Client: The target is large ribosomal subunit protein bL9, with this sequence: MEVLLREAVVKLGNRGDVVKVAPGYARNFLLPKKLAVAVTEGNKKQLEIEKRNYEKRLLETKSVAEEAKAKLDEVELQVEKRASENDQLFGSVTVHEVARMLNDKGFEVERRDIELPHIKELGEYTAKVRLHSEVTAEIKITVVPVA

The starting minibinder is: SALRRRQNEERNELFFEQLGIYEDEAIDLMDELGLSEELVQEIDRRFSAVYRRFVALLDEAGSMDEGVFSDDDFREIERFNRAILALIRRNQ

The two are predicted to dock like this:
């Protein structure tokens, strides 16, 4: 019996997959629990359209994130900080500062999506910006002394 | 926690998947032996009763994300499967 999965089911597949299963398993568990819907000759075309539309929406969301990644990967931030004779900062570069600088450049980035190394010295660093479950951008941060 | 809930859901899903595997084994054996439609319907009724019994236990727990089935429950459906296969072979 063929069913279209409405949710991920362990060892069976992911949402949107069409799988062949035992008739009793479908009738007594998958269908009543709304984990799947039956694929019939009468509804097969409609279900294929629904699957295609769902897959298209997933690709569009990822595609938007990939476009943002392409722009963010080109970003270089220059941060001026006070430093000692040994290039040690008297503070640190914070995620809040990085988020603000990115937002000032027109990117919509939240602090929780930024992964920043612990920056206590002058130099060059890489921060990660999560845009999507499968898409992460990298930005360069150059920490220079205050003139 | 979200991780514990997903792990419990997967365990509950695995229980019913195992029953589905047993059902496929029974169907394949009956097809191989060319058994009567009456026996096929009887086996289907027995599987349906077992499914409904264990789905009722799951429903009593209130959600899919609670761990419902013990090792004893897994052993019970294994014993059921052995009884089904023996019944099928007796009627060949």
């Amino acid at each position: 019996m063929e069913v279209l999965l409405r949710e991920a089911v362990v060892k069976l597949g992911n949402r949107g997959d069409v799988v062949k299963v035992a008739p009793g398993y479908a009738r007594n568990f998958l269908l009543p629990k709304k984990l799947a819907v039956a694929v019939t000759e009468g509804n097969k075309k409609q279900l294929e359209i629904e699957k295609r539309n769902y897959e298209k929406r997933l690709l569009e969301t990822k595609s938007v994130a990939e476009e943002a990644k392409a722009k963010l990967d080109e970003v270089e931030l220059q941060v001026e900080k006070r430093a000692s004779e040994n290039d040690q900062l008297f503070g640190s570069v914070t995620v809040h500062e990085v988020a603000r600088m990115l937002n000032d450049k027109g990117f919509e980035v939240e602090r929780r999506d930024i992964e920043l190394p612990h920056i206590k010295e002058l130099g060059e660093y890489t921060a990660k910006v999560r845009l999507h479950s499968e898409v992460t951008a990298e930005i360069k941060i150059t920490v220079v002394p205050v003139a | 926690s979200a991780l514990r809930r997903r792990q419990n859901e997967e365990r509950n899903e695995l229980f019913f998947e195992q029953l589905g595997i047993y059902e496929d084994e029974a169907i394949d054996l009956m097809d191989e032996l060319g058994l009567s439609e009456e026996l096929v319907q009887e086996i289907d009724r027995r599987f349906s009763a077992v499914y409904r019994r264990f789905v009722a236990l799951l429903d009593e727990a209130g959600s899919m994300d609670e761990g419902v089935f013990s090792d004893d429950d897994f052993r019970e459906i294994e014993r059921f499967n052995r009884a089904i296969l023996a019944l099928i072979r007796r009627n060949q």

Consultant: All structures and effects on binding discussed here are computed, not measured.

Client: Is Phe16Ile + Tyr51Val + Val55Leu expected to enhance or reduce the binder's affinity? Its Phe16 rests on target Tyr25 and Phe29. Its Tyr51 meets target Gly24, Tyr25 and Asn28, hydrogen-bonding to the Tyr25 backbone, while its Val55 grazes target Asn28 and Phe29.

Consultant: It is expected to reduce affinity greatly, so the start remains the parent sequence. No reliable complex emerges. Losing both aromatic rings may hollow out the interface, though the mutations' effects cannot be separated.

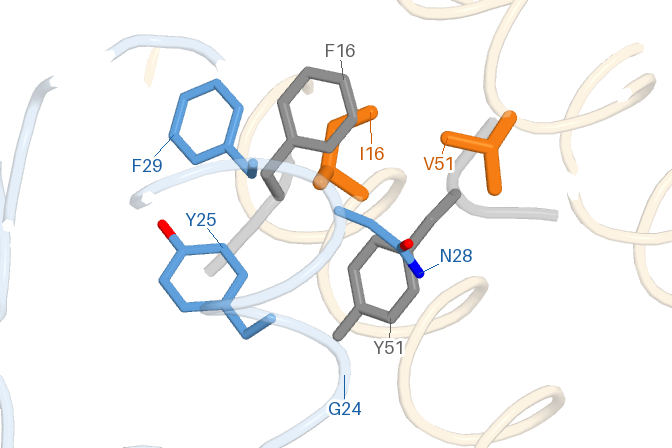
Phe16Ile + Tyr51Val by target Gly24, Tyr25, Asn28 and Phe29, with old side chains gray, new ones orange and target residues blue. Throughout, dashed lines are the polar contacts of just the one model drawn; only those that persist from model to model count as bonds in the text.

Client: Asp24, in the binder's first helix, lies against target Ala22. After Asp24Gln, is binding more or less avid?

Consultant: More avid, by prediction, and this mutant becomes the parent sequence. Glutamine only brushes target Val21 and Ala22, while binder Glu17 gains contact with target Tyr25. Shedding the short, charged aspartate may let the helix settle better.

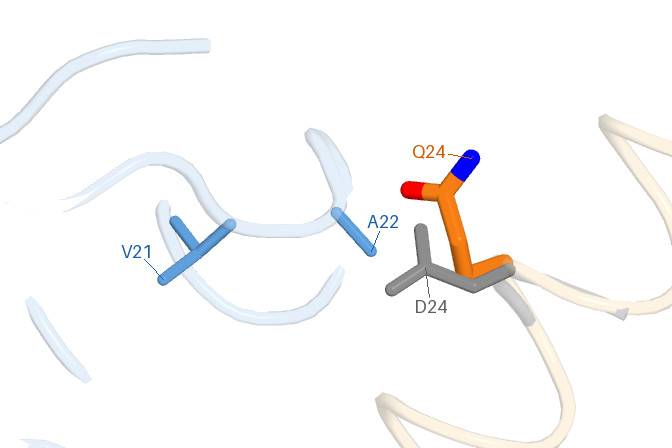
Asp24Gln near target Val21 and Ala22, with the old binder overlaid on the new pose.

Client: How would you classify Glu10Leu + Glu17Pro + Ile27Val? In the first helix, Glu10 touches target Val10, Glu17 target Lys11 and Tyr25, and Ile27 target Pro23.

Consultant: Highly detrimental to predicted affinity, so it is dropped. The binder has no dependable placement. Proline could disrupt the helix, but the other mutations may contribute.

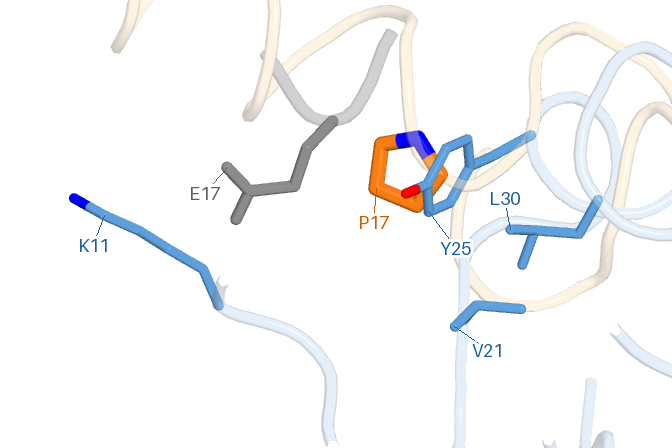
Glu17Pro overlaid on the earlier pose, near target Lys11, Val21, Tyr25 and Leu30.

Client: Should Val55Leu alone raise or lower affinity? This second-helix valine skims target Asn28, Phe29 and Lys33.

Consultant: It is expected to lower it, so valine stays. Leucine presses against target Asn28, and binder Glu23 loses contact with target Pro23. The extra bulk perhaps nudges the binder out of position.

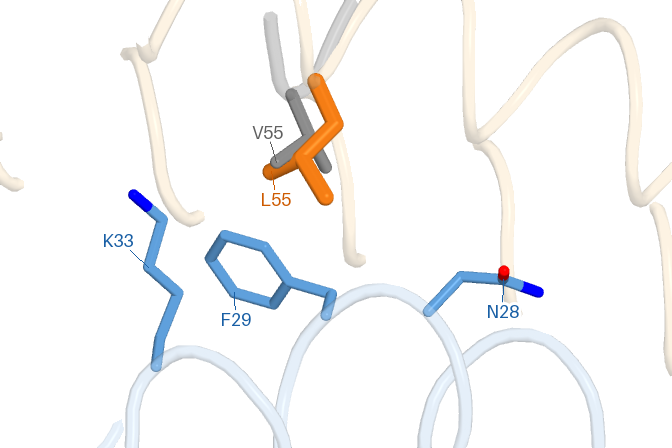
Val55Leu beside target Asn28, Phe29 and Lys33.

Client: Binder Glu23, in the first helix, lies along target Ala22, Pro23 and Gly24 and hydrogen-bonds to the backbone of Gly24 and Tyr25. Does Glu23Met bind more or less tightly?

Consultant: Far less tightly, the prediction suggests, and glutamate is kept. No convincing bound arrangement appears. The carboxylate probably accepts hydrogen bonds from exposed backbone amides at the start of a target helix, a role methionine cannot fill.

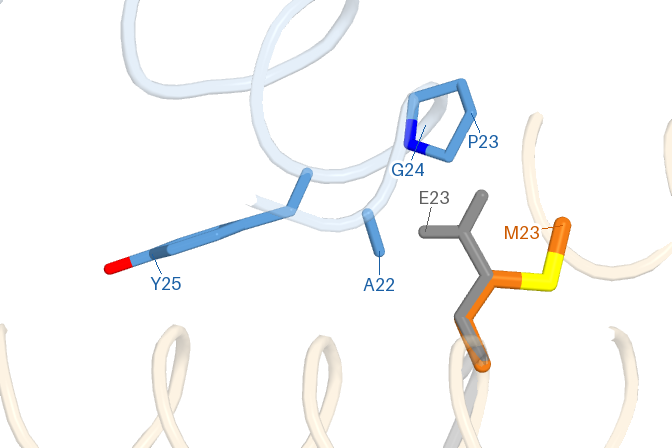
Glu23Met overlaid on the earlier pose, with target Ala22, Pro23, Gly24 and Tyr25.

Client: Binder Ile27 sits against target Pro23. Is Ile27Phe enhancing, neutral or detrimental?

Consultant: Strongly detrimental, as modelled, so isoleucine stays. Phenylalanine finds no lasting contact, and binder Glu23 also loses its touch on target Pro23. This spot seems to need a particular shape as well as a hydrophobic side chain.

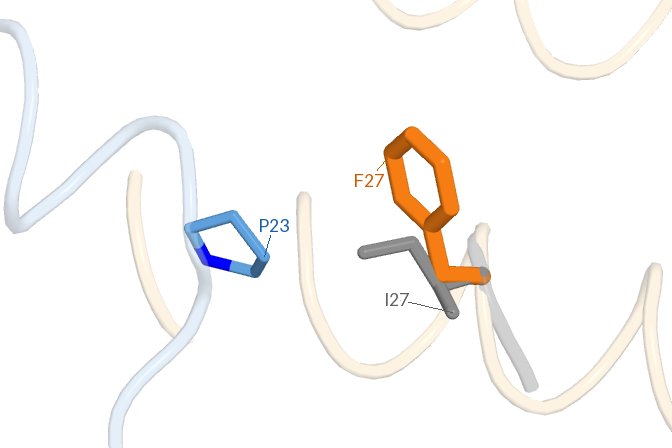
Ile27Phe next to target Pro23.

Client: Asp59, in the binder's second helix, forms a salt bridge with target Lys33. Is Asp59Gln expected to enhance or reduce affinity?

Consultant: Expected to reduce it, and the parent sequence stands. Glutamine makes no persistent contact, presumably because a neutral amide lacks the charge that holds the lysine.

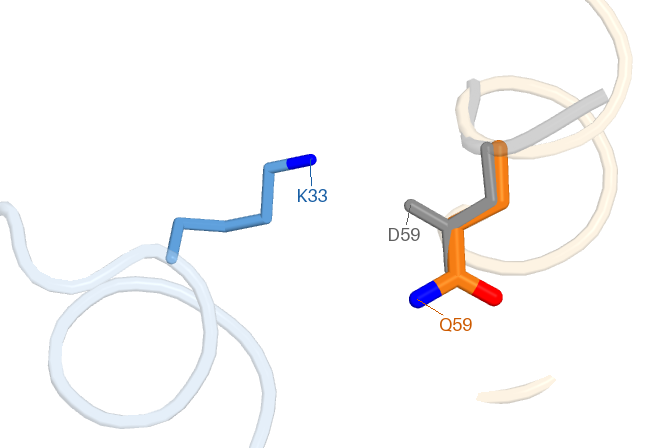
Asp59Gln with target Lys33.

Client: Arg46, in the same helix, has no stable contact with the target. Is binding more or less avid after Arg46Leu?

Consultant: Apparently neither; predicted binding is about the same, and arginine stays. Leucine does not engage the target either, which likely explains the indifference.

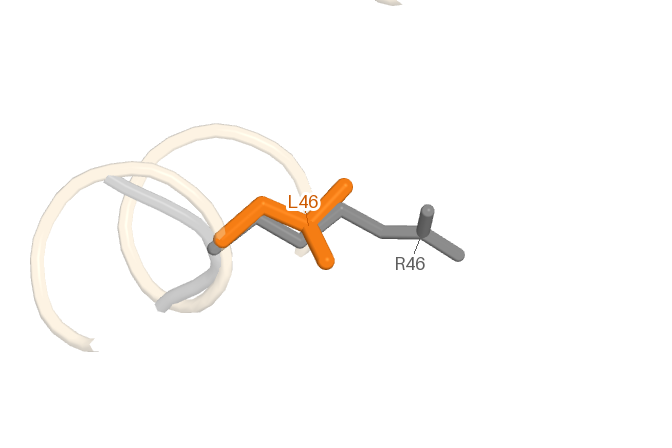
Arg46Leu, with no target residue near enough to draw.

Client: Classify Glu17Tyr, where the binder's glutamate rests against target Lys11 and Tyr25.

Consultant: Enhancing, by prediction, and it joins Asp24Gln in the parent sequence. Tyrosine keeps both contacts and adds target Leu12, although binder Leu14 loses target Val10. A broad ring plausibly covers the leucine and the lysine's hydrocarbon stem better than glutamate does.

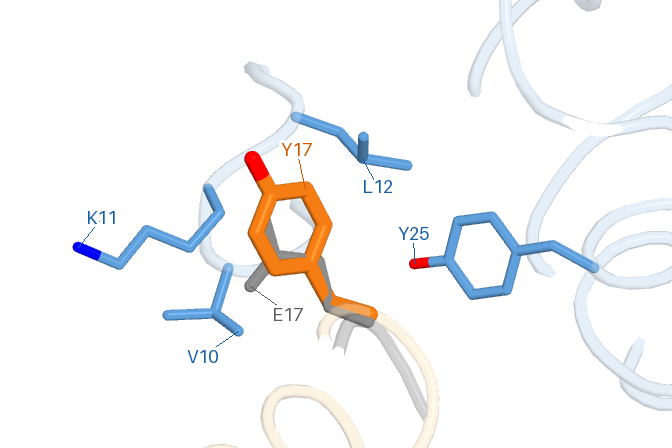
Glu17Tyr among target Val10, Lys11, Leu12 and Tyr25.

Client: What is expected of Glu23Phe + Ile27Leu + Tyr51Ile? Binder Glu23 and Tyr51 hydrogen-bond to the target backbone around Gly24 and Tyr25, and binder Ile27 touches target Pro23.

Consultant: A large drop in computed affinity, so none is kept. Phe23 meets target Ala22, Gly24 and Tyr25, Leu27 shifts to target Ala22, and Ile51 meets target Tyr25 and Asn28, but those backbone bonds vanish. Binder Glu13 also loses target Val9, and binder Phe16 and Tyr17 lose target Tyr25. New hydrogen bonds, from binder Gln24 to the target's Ala22 backbone and from binder Ser48 and Arg52 to target Asn28, apparently cannot compensate.

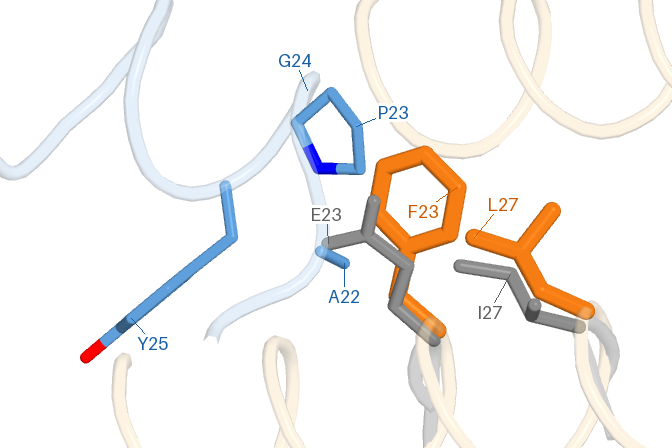
Glu23Phe + Ile27Leu by target Ala22 through Tyr25, with the old binder overlaid on the new pose.

Client: Glu13, in the binder's first helix, contacts target Val9 and Val10 and hydrogen-bonds to the Val10 backbone. Does Glu13Tyr bind more or less avidly?

Consultant: Modelled binding looks unchanged, so glutamate remains. Tyrosine gives up the hydrogen bond but keeps both valines and reaches target Phe29 and Leu35. Binder Glu10 and Leu14 gain target Val10, while binder Tyr17 and Glu23 lose target Tyr25 and Pro23, respectively. The gains and losses may cancel.

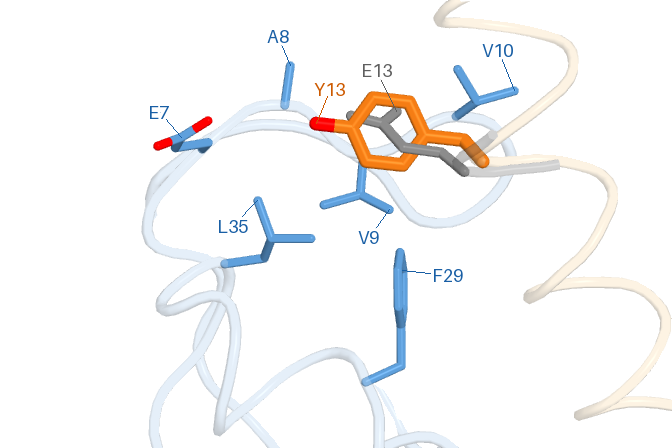
Glu13Tyr with target Val9, Val10, Phe29 and Leu35.

Client: How does Glu23Leu rate? It replaces the glutamate bonded to the backbone of target Gly24 and Tyr25.

Consultant: Severely detrimental to predicted affinity, and it is set aside. Leucine touches target Ala22 and Gly24 without hydrogen bonding. Binder Phe16 loses target Tyr25, binder Ile27 loses target Pro23, and binder Tyr51 trades target Gly24 for Phe29. As with methionine, a greasy side chain seems no substitute for the carboxylate.

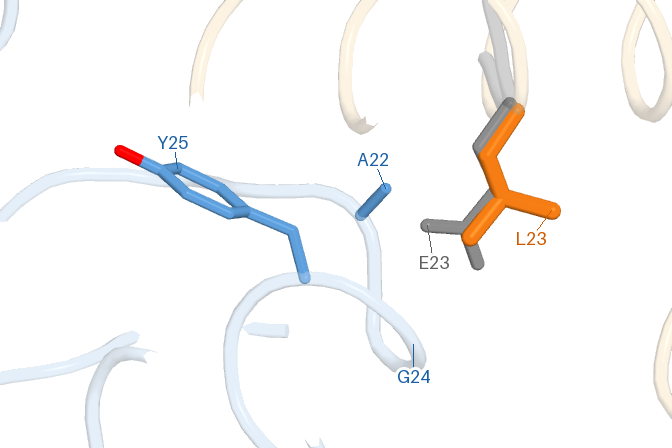
Glu23Leu near target Ala22, Gly24 and Tyr25, with the old binder overlaid on the new pose.

Client: Is Glu9Arg + Val40Arg + Ser48Thr expected to enhance or reduce affinity? Glu9 in the first helix and Val40 in the second have no regular target partner, while binder Ser48 hydrogen-bonds to target Arg27.

Consultant: Expected to enhance it, and all three enter the parent sequence. Arg9 forms a salt bridge with target Glu7, Thr48 keeps the bond to target Arg27, and Arg40 finds no partner. Binder Tyr17 and Glu23 slip off target Tyr25 and Pro23, respectively. The new charge pair is a plausible cause, but no mutant isolates it.

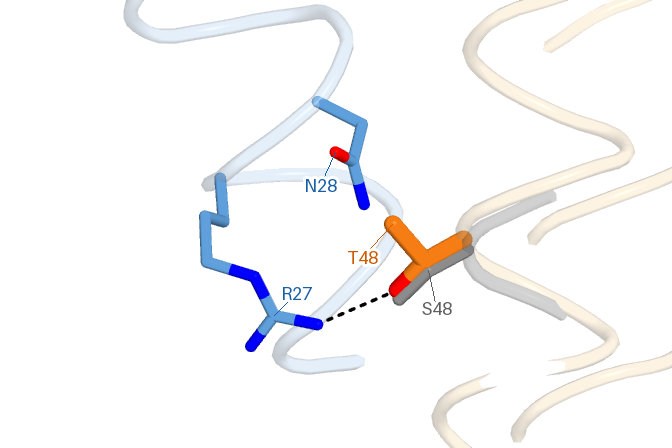
Ser48Thr beside target Arg27 and Asn28.

Client: Binder Tyr17 now lies against target Lys11 and Leu12. Is binding tighter or looser after Tyr17Phe?

Consultant: Neither, according to the prediction, so tyrosine stays. Phenylalanine holds both contacts and reaches target Tyr25, suggesting that the ring matters more than the hydroxyl.

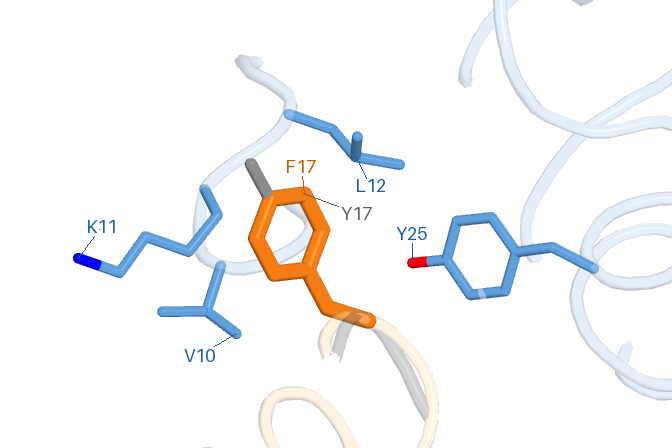
Tyr17Phe among target Val10, Lys11, Leu12 and Tyr25.

Client: Arg52, in the binder's second helix, just reaches target Asn28. Is Arg52Lys enhancing, neutral or detrimental?

Consultant: Neutral, as computed, and it is not adopted. Lysine makes the same glancing contact, and binder Tyr17 regains target Tyr25. One long, positive side chain probably serves as well as another here.

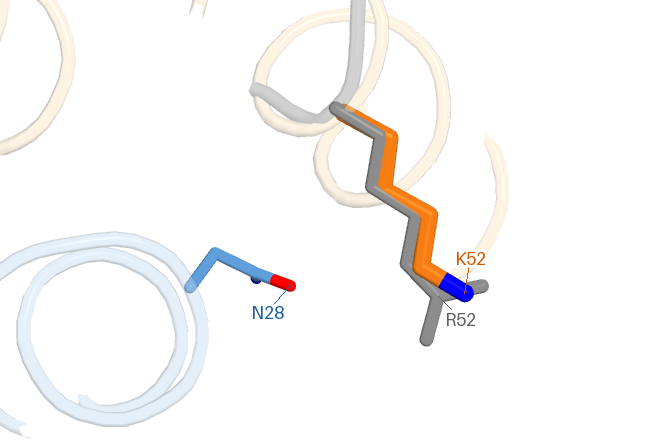
Arg52Lys near target Asn28.

Client: Should Gly20Val + Asp44Leu + Tyr51Ser raise or lower affinity? The binder's first-helix Gly20 grazes target Ala22 and Tyr25, its second-helix Asp44 forms a salt bridge with target Arg27, and its Tyr51 sits on target Gly24, Tyr25 and Asn28.

Consultant: It is expected to lower affinity sharply, so the parent sequence stands. There is no trustworthy complex to inspect. Losing the salt bridge, losing the tyrosine's ring and backbone bond, or crowding by valine could each contribute.

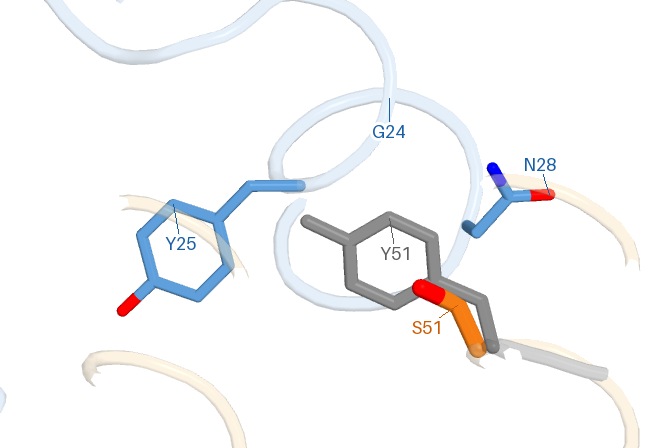
Tyr51Ser overlaid on the earlier pose, with target Gly24, Tyr25 and Asn28.

Client: Binder Gln24 lightly touches target Ala22. Does Gln24Arg bind more or less avidly?

Consultant: Predicted binding hardly moves, and glutamine is retained. Arginine only skims target Val21 and Ala22. This fits the idea that the earlier gain comes from removing aspartate rather than from anything unique to glutamine.

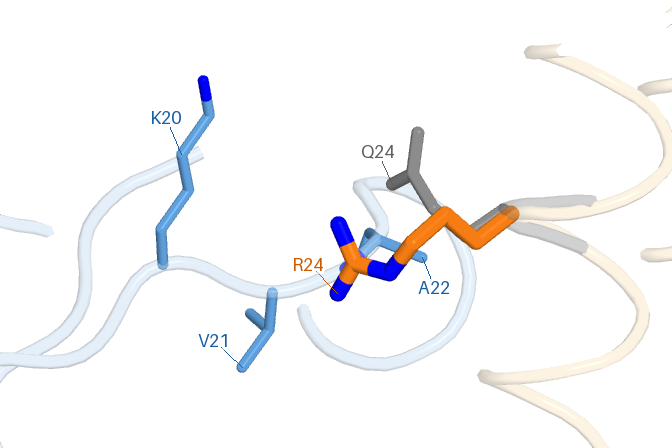
Gln24Arg by target Lys20, Val21 and Ala22.

Client: Classify Gly20Ser, where the binder's glycine makes faint contact with target Ala22 and Tyr25.

Consultant: Neutral for modelled affinity, so glycine stays. Serine settles against target Tyr25. There appears to be room for a small side chain, but little reward for it.

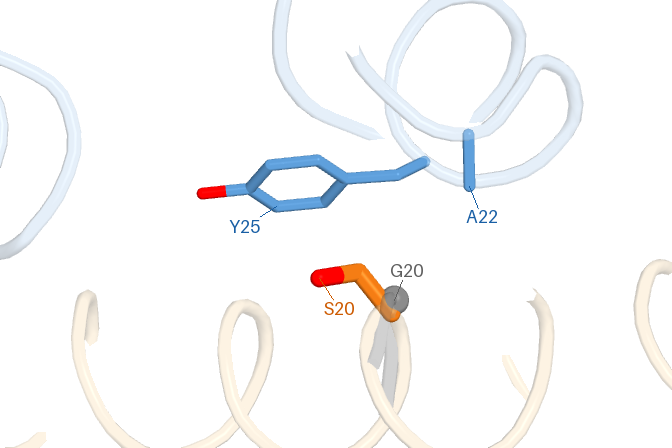
Gly20Ser beside target Ala22 and Tyr25.

Client: Is Glu13Asp + Glu23Leu + Arg52Pro expected to enhance or reduce affinity? Binder Glu13 bonds to the backbone of target Val10, binder Glu23 to that of target Gly24 and Tyr25, and binder Arg52 brushes target Asn28.

Consultant: Expected to reduce it greatly, and the mutant is dropped. Its placement on the target is uncertain. Glu23Leu is already very damaging alone in the predictions; the shorter aspartate and a proline within the second helix may add to the harm.

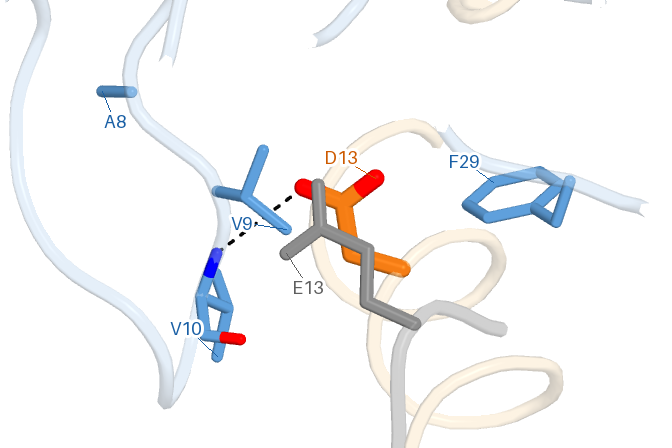
Glu13Asp with target Ala8, Val9, Val10 and Phe29.

Client: Which design comes out best overall?

Consultant: The one carrying Glu9Arg + Glu17Tyr + Asp24Gln + Val40Arg + Ser48Thr. It is predicted to bind far better than the start, with a confidently modelled interface. Its sequence is: SALRRRQNRERNELFFYQLGIYEQEAIDLMDELGLSEELRQEIDRRFTAVYRRFVALLDEAGSMDEGVFSDDDFREIERFNRAILALIRRNQ

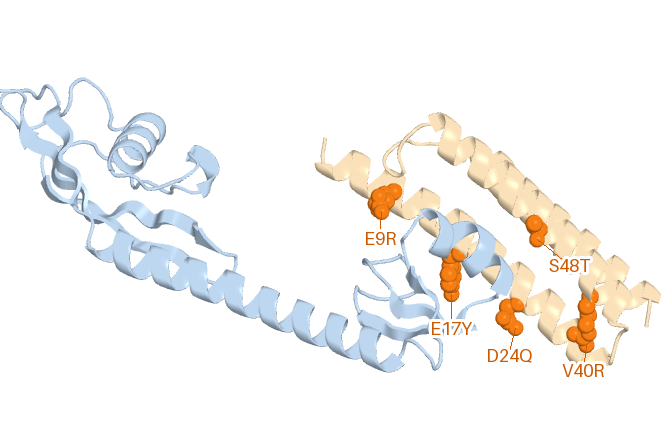
The whole final complex, with the target pale blue, the binder pale orange and side chains that differ from the start as orange spheres.

Client: What does this target want from a binder?

Consultant: The predictions favor a close fit around the start of the target helix that begins at Pro23. That means glutamate at binder position 23, bonding to the backbone of target Gly24 and Tyr25, and isoleucine at binder position 27, against target Pro23. They also favor an aromatic ring at binder position 17, over target Lys11 and Leu12. Binder Phe16 and Tyr51, both against target Tyr25, look worth keeping, though they change only in combined mutants.

Around that center, the favored design pairs charges: binder Asp59 with target Lys33, binder Asp44 with target Arg27, and binder Arg9 with target Glu7. Only the first pair has support from a single mutation. Binder position 24 does better with glutamine or arginine than aspartate, while positions 13, 20, 46 and 52 tolerate the single mutations tried.

In the binder, the predictions argue against hydrophobic replacements at 23, phenylalanine at 27, leucine at 55 and loss of the charge at 59. Proline within either contacting helix is probably best avoided too, although it appears only alongside other mutations.